Researcher: The starting design is a 64-residue minibinder against a JAB domain-containing protein from Salibacter halophilus.

Target: MVRIFKYKKTKLIITNNVQQILENHIQDKSAKNEAGGILLGQVIGNEFYLTKATEPNDLDKATRYSFERNKENAQIVVDYEYVNSNKRTIYLGEWHTHPEKIPSPSKRDIKMIKSQFKLGENLAAVIFLLIQGQNEFYVGICNGKKIRKMEEV

Starting binder: MMTRKELKKLIKKYRKRLEKNIEKYSPTSIKLFENFVKLAEKDKEFRREAVELIFDRILKKPKK

Predicted complex (target, then binder):
């Protein structure tokens, strides 16, 4: 079952596959490292479909309180998916986990997603930040200057 | 679109390139290669041009 989030005229459709990936990495144990990755999918008008999420790999850096995906490996995934999909699948943002039950983005998270927007050659006008907590799920939309919480519909 | 059999054959080709030139490639390049192989093998549809583009980027062919 998909989950749909809105902010103004923009819809973000999160596929079951992406939901399952994030849920599999919930930080439900004190020793568990933060997990994360990038988000990819398709855009049709104002509707953004998150269809793929990467998972941590041996080039990424993780602690209980931080996750940093390897830039070169992430770019390889973005470029591969773009060419392999005949330019239909694009980079749409970042995901990671927080150990708390009700997640919200930290100052570091906000800085990271804004920085990623500015440094990337983004094909879409916005990118998204997904944070998986133990009980809840935060979804944010970022245009490079601001990030705003999206509400589930 | 490649078949899964064709993908495996292409992976084998590039793994041979890696093995023949192992001292040219950094440990990071080797990890990138193995990570990409895992990504491609999980995919359901593959374009030869996409797979070759990435393999050639990671394992740039040495000059003679």
């Amino acid at each position: 079952m998909v989950r749909i989030f809105k902010y103004k005229k923009t819809k973000l459709i999160i596929t079951n596959n992406v939901q399952q990936i994030l849920e599999n990495h919930i930080q439900d144990k004190s020793a568990k490292n933060e997990a994360g990755g990038i988000l990819l999918g398709q855009v049709i008008g104002n509707e953004f479909y998150l269809t793929k999420a990467t998972e941590p790999n041996d080039l990424d850096k993780a602690t209980r309180y931080s996750f940093e995906r390897n830039k070169e490996n992430a770019q390889i995934v973005v470029d591969y998916e773009y060419v392999n999909s005949n330019k239909r699948t694009i980079y749409l943002g970042e995901w990671h986990t927080h150990p708390e039950k009700i997640p919200s983005p930290s100052k570091r998270d906000i800085k990271m997603i804004k920085s990623q927007f500015k440094l990337g050659e983004n094909l879409a006008a916005v990118i998204f930040l997904l944070i998986q907590g133990q009980n809840e799920f935060y979804v944010g939309i970022c245009n490079g200057k601001k990030i705003r919480k999206m509400e589930e519909v | 679109m490649m078949t899964r059999k064709e993908l495996k054959k292409l992976i084998k080709k590039y793994r041979k390139r890696l093995e023949k030139n192992i001292e040219k490639y950094s440990p990071t390049s080797i990890k990138l290669f193995e990570n990409f192989v895992k990504l491609a093998e999980k995919d359901k549809e593959f374009r030869r041009e996409a797979v070759e583009l990435i393999f050639d980027r990671i394992l740039k062919k040495p000059k003679k």

How does it sit?

Modeller: Its second and third helices meet a target helix bearing Ile76, Tyr80 and Val83, while the loop between them hydrogen-bonds to target Asn84. The second helix also reaches the target loop around Leu59. All structures and outcomes here are computed, with no experimental confirmation.

Researcher: The first trial makes K31Y and A40L in the binder's second helix. Lys31 rests on target Leu59, and Ala40 grazes target Tyr80. Is predicted affinity lost or gained?

Modeller: Lost, so the start remains the working design. Both new residues contact the same partners, but hydrogen bonds to target Asp58 and Tyr80 disappear elsewhere. The added bulk may shift the binder.

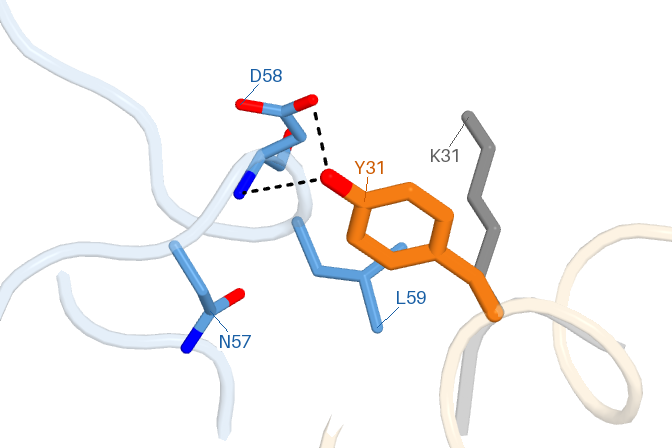
K31Y near target Asp58 and Leu59, with the old side chain gray, the new one orange and target residues blue. Here and below, any dashes link polar atoms that lie close in one sampled model; the text goes by what most predictions agree on, which may be fewer bonds.

Researcher: Next come L39Y and K61Q. Second-helix Leu39 lies against target Val77 and Tyr80; binder Lys61 has no stable contact. Keep or drop?

Modeller: Keep; predicted binding improves, and this becomes the working design. Tyr39 retains leucine's contacts and hydrogen-bonds to target Glu81. A ring tipped with a hydroxyl plausibly suits this partly polar patch, though K61Q could contribute.

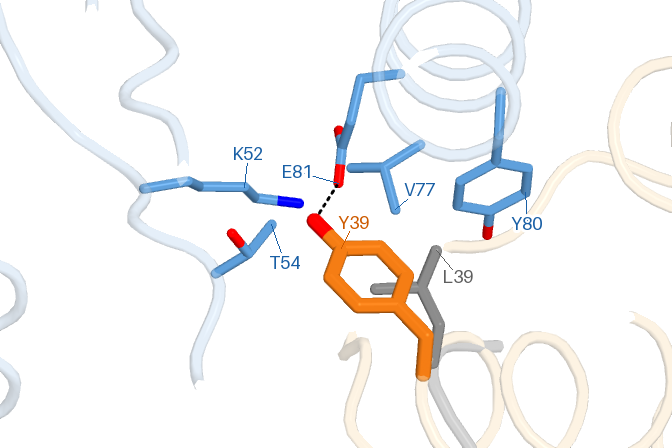
L39Y beside target Val77, Tyr80 and Glu81.

Researcher: E49Y and V51Y alter the third helix, where Glu49 touches target Val83 and Val51 skims target Tyr80. Is predicted binding up, down or flat?

Modeller: Far down. No reliable bound arrangement emerges, so contacts cannot explain the loss.

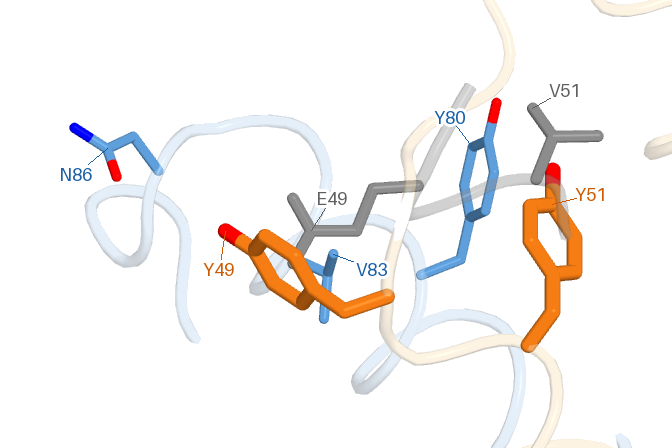
E49Y and V51Y with target Tyr80 and Val83.

Researcher: Loop residue Glu45 bonds through its backbone to target Asn84, and third-helix Leu53 meets target Val83. Are E45S and L53E beneficial?

Modeller: No, they are predicted to be inconsequential, and neither is kept. Ser45 preserves the bond, presumably because it needs only the backbone, while Glu53 just brushes target Val83.

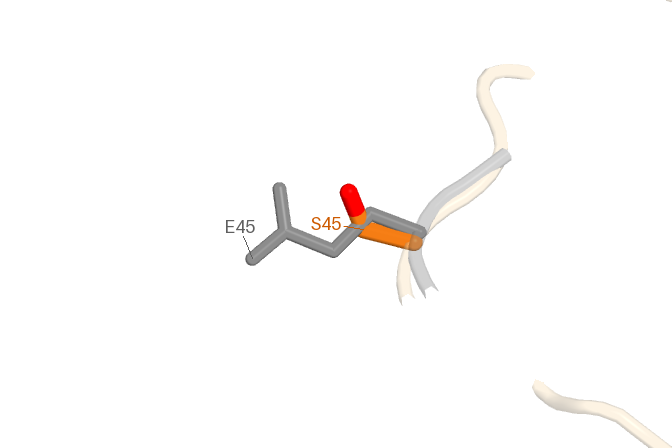
E45S, with no target residue close enough to draw.

Researcher: Binder Asn35 touches target Asn57 and hydrogen-bonds to target Asp58, while binder Phe36 leans on target Tyr80. Do N35Q and F36W reduce affinity?

Modeller: Yes, predicted affinity falls sharply. Trp36 contacts more of the target helix and bonds to its Asn73, but Gln35 lacks the bond to target Asp58. The larger pair may disturb the second helix's seating.

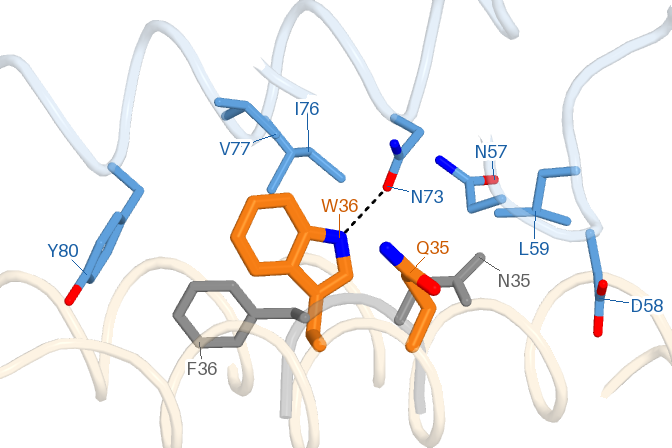
F36W and N35Q near target Asp58, Asn73 and Tyr80.

Researcher: Y39R replaces the tyrosine bonded to target Glu81, and R57I the third-helix arginine salt-bridged to target Asp79. Is affinity lost or gained?

Modeller: The prediction is a loss. Arg39 forms a salt bridge with target Glu81, but Ile57 has no lasting contact. The new charge pair apparently cannot make up for what is removed.

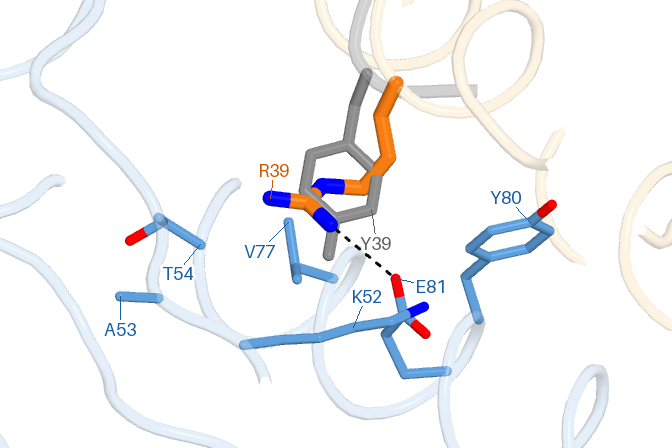
Y39R beside target Val77, Tyr80 and Glu81.

Researcher: Would you keep or drop E49G with R57E? The original residues contact target Val83 and Asp79, respectively.

Modeller: Drop them; modelled binding suffers. Both positions lose their hold. Glu57 probably repels target Asp79, and glycine may loosen the helix.

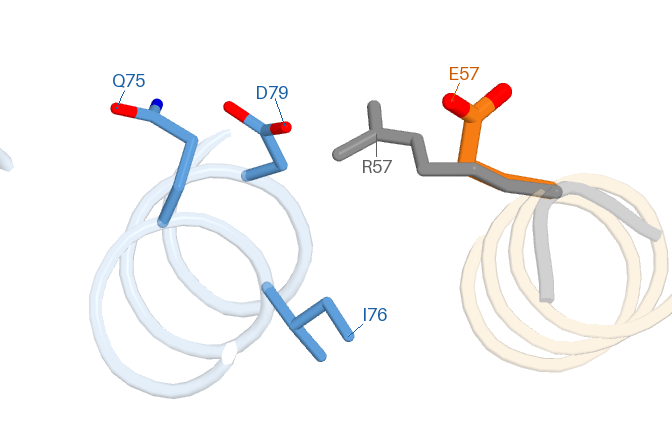
R57E near target Ile76 and Asp79.

Researcher: Binder Lys31 now touches target Asp58 and Leu59, and third-helix Ile54 sits against target Ile76 and Tyr80. With K31L and I54N, is predicted binding up, down or flat?

Modeller: Steeply down. Leu31 keeps only target Leu59. Asn54 retains isoleucine's partners, but burying a polar amide against them is probably costly.

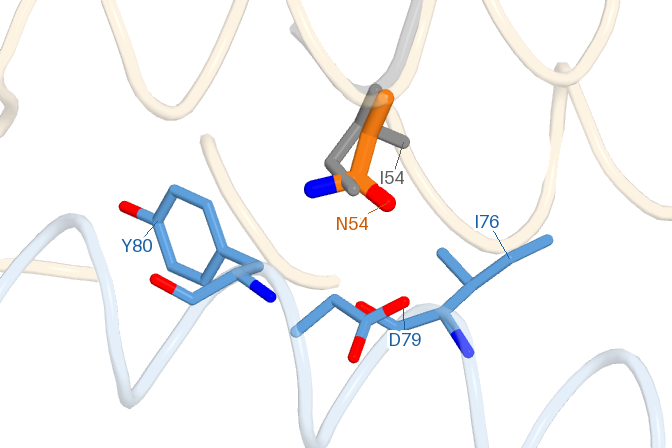
I54N beside target Ile76, Asp79 and Tyr80.

Researcher: Binder Tyr39 spans target Val77, Tyr80 and Glu81, while loop residue Phe46 grazes target Tyr80 and Asn84. Are Y39G and F46M beneficial?

Modeller: No, they are predicted to be highly detrimental. Met46 reaches target Tyr80, but Gly39 holds nothing, and binder Asp43 loses its salt bridge to target Lys52. Removing the ring likely leaves a gap.

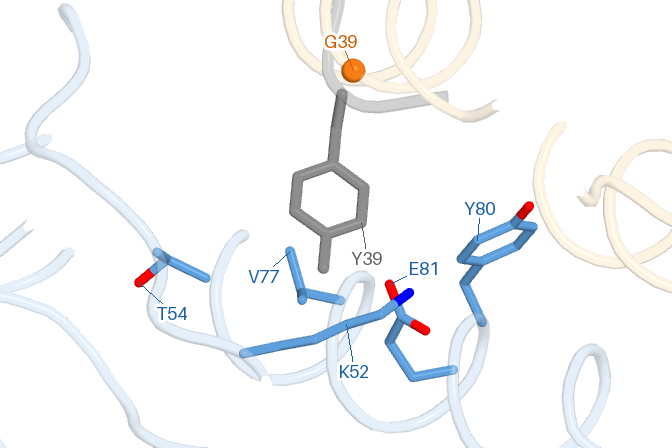
Y39G near target Val77, Tyr80 and Glu81.

Researcher: Do F36Y and I54N reduce affinity? Both original side chains lie against target Tyr80.

Modeller: Yes, computed affinity decreases. Tyr36 contacts target Ile76 and Tyr80, while Asn54 leaves that ring and bonds to the backbone of target Ile76. That bond may not repay the lost hydrophobic contact.

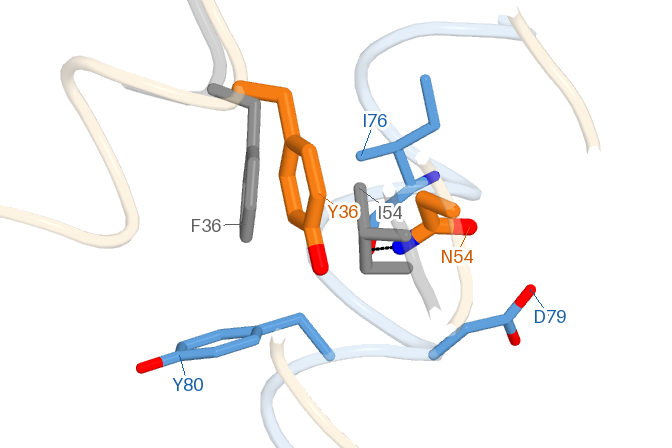
I54N and F36Y with target Ile76 and Tyr80.

Researcher: K31E reverses the charge touching target Asp58 and Leu59, and V51L enlarges the valine skimming target Tyr80. Is affinity lost or gained?

Modeller: Predicted affinity is lost. Leu51 settles against target Tyr80, but Glu31 leaves target Asp58, perhaps through repulsion. Binder Glu49 and Leu53 also release target Val83.

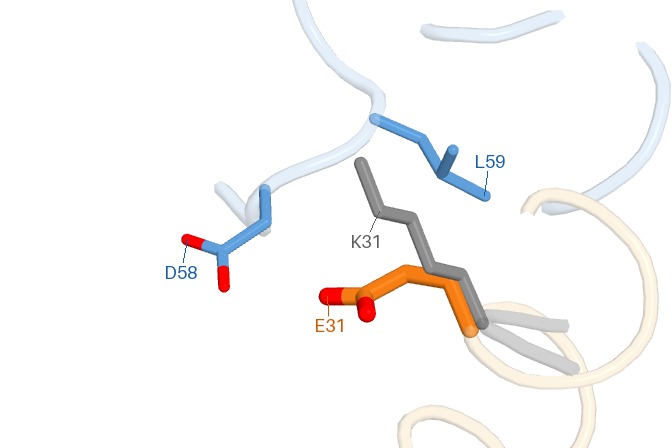
K31E beside target Asp58 and Leu59.

Researcher: Binder Glu49 touches target Val83, and its neighbour Ala50 nestles among target Tyr80, Val83 and Asn84. Keep or drop E49L with A50Y?

Modeller: Drop; expected binding suffers badly. Leu49 makes no stable contact, and Tyr50 retains only target Val83. The ring probably cannot fit alanine's space.

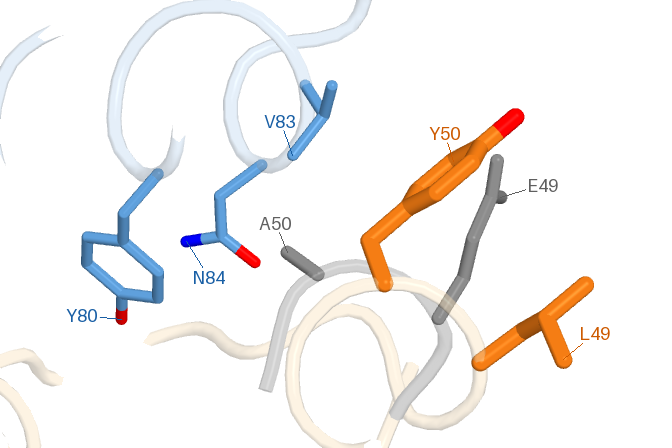
A50Y and E49L near target Tyr80, Val83 and Asn84.

Researcher: Second-helix Thr28 brushes target Leu59, and binder Ile54 meets target Ile76 and Tyr80. Up, down or flat for T28L with I54Y?

Modeller: Far down in the prediction. Leu28 stays peripheral. Tyr54 adds a bond to the backbone of target Asp79, but contacts with target Asp58 and Val83 vanish elsewhere, suggesting that its bulk displaces the binder.

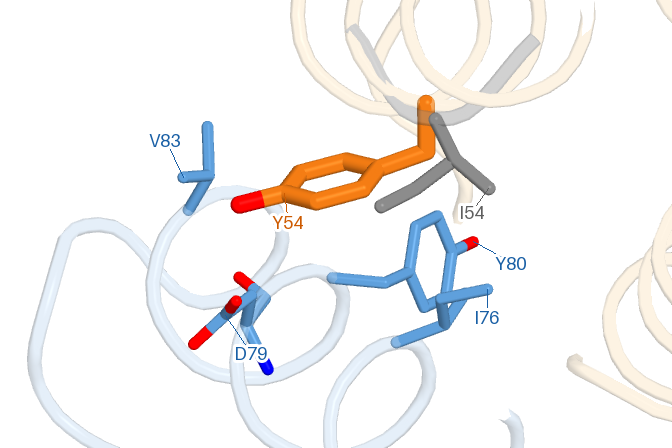
I54Y among target Ile76, Asp79, Tyr80 and Val83.

Researcher: K31L and F36K replace the lysine on target Asp58 and Leu59 and the ring on target Tyr80. Are they beneficial?

Modeller: No, they are strongly detrimental to modelled binding. Leu31 only skims target Leu59. Lys36 bonds to target Asn73 and touches target Ile76 but leaves target Tyr80. A charge probably suits this hydrophobic patch poorly.

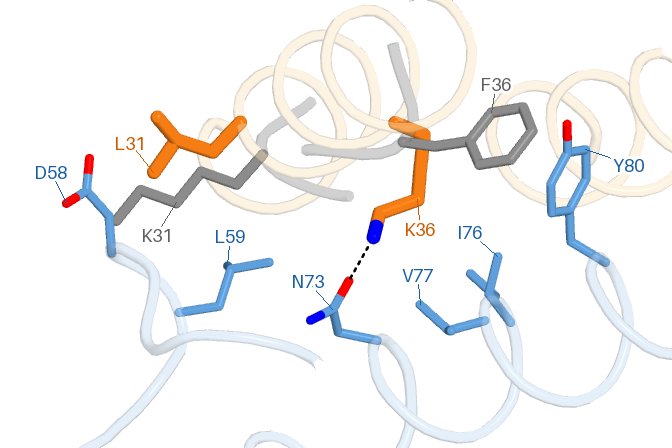
F36K and K31L with target Leu59, Asn73, Ile76 and Tyr80.

Researcher: Y39D replaces the ring across target Val77, Tyr80 and Glu81, and F46L the one grazing target Tyr80 and Asn84. Do they reduce affinity?

Modeller: Yes, predicted affinity drops greatly. Leu46 contacts target Tyr80, but Asp39 scarcely reaches target Val77. Aspartate is probably too short and may repel target Glu81.

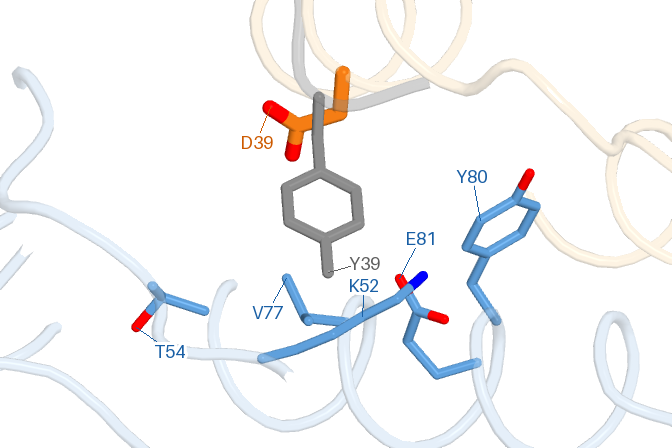
Y39D near target Val77, Tyr80 and Glu81.

Researcher: Second-helix Lys42 forms a salt bridge with target Glu55, and binder Phe46 lightly touches target Tyr80 and Asn84. Is affinity lost or gained with K42N and F46A?

Modeller: Predicted affinity is gained, making this the working design. Asn42 gives up the bridge and Ala46 remains marginal, but binder Asp43 now rests on target Tyr80, and binder Arg47 hydrogen-bonds to target Asn86. The loop may settle better, though neither substitution can be credited alone.

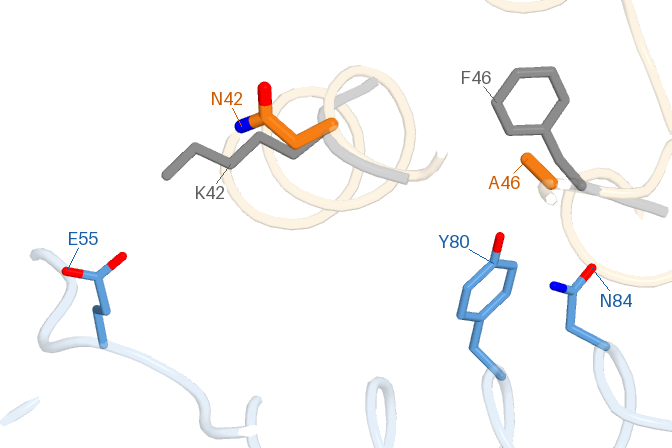
F46A and K42N with target Glu55, Tyr80 and Asn84.

Researcher: Binder Lys31 contacts target Asp58 and Leu59, and binder Arg47 bonds to target Val83, Asn84 and Asn86. Keep or drop K31Q with R47I?

Modeller: Either way; predicted binding hardly shifts, and the working design stays. Gln31 keeps lysine's partners, and Ile47 still touches target Asn84 and bonds to it through the backbone, which may suffice.

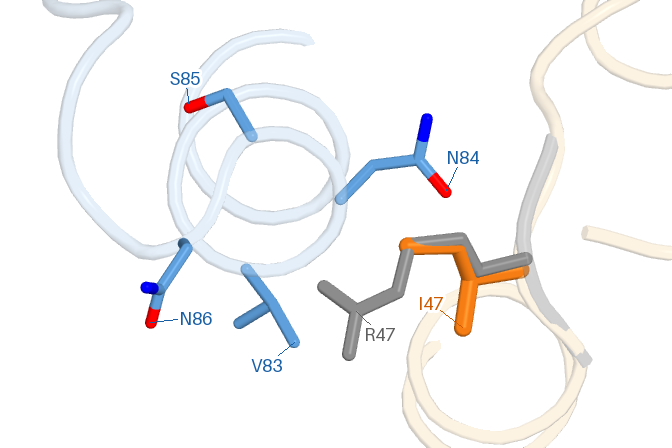
R47I beside target Val83, Asn84 and Asn86.

Researcher: R47Q changes that same arginine, and I54N the isoleucine now against target Asp79 and Tyr80. Is predicted binding up, down or flat?

Modeller: Down. Gln47 retains only target Asn84, and Asn54 only target Tyr80. Since arginine seemed replaceable in the previous trial, polarity at position 54 is the likelier cause.

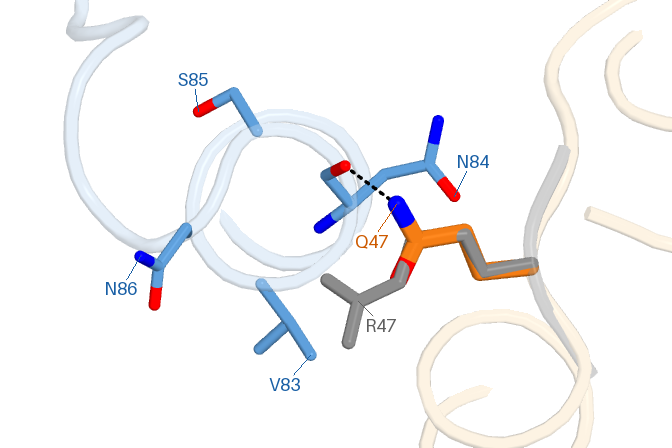
R47Q beside target Val83, Asn84 and Asn86.

Researcher: Which design is best overall?

Modeller: The one carrying L39Y, K42N, F46A and K61Q. It is predicted to bind better than the start, with a confidently modelled interface.

Final binder: MMTRKELKKLIKKYRKRLEKNIEKYSPTSIKLFENFVKYAENDKEARREAVELIFDRILKQPKK

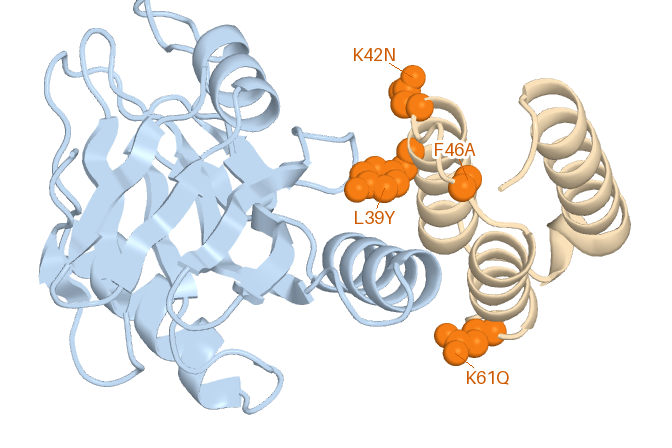
The final complex, with the target pale blue, the binder pale orange and side chains that differ from the start as orange spheres.

Researcher: What does this target want from a binder?

Modeller: The predictions favor hydrophobic cover for target Leu59, Ile76, Val77, Tyr80 and Val83, chiefly from binder Leu32, Phe36, Ile54, Ile58 and a small Ala50. Around these, they favor binder Tyr39 bonding to target Glu81, binder Arg57 pairing with target Asp79, and lysine or glutamine at binder position 31. The binder loop holds target Asn84 partly through its backbone and appears tolerant at positions 45 and 47.

Because substitutions came in pairs, individual preferences are inferred. On the binder, the predictions argue against extra bulk at 36, 50 or 54, lysine at 36, asparagine at 54, glycine at 39, and acidic residues at 31, 39 or 57, which face the target's own acids.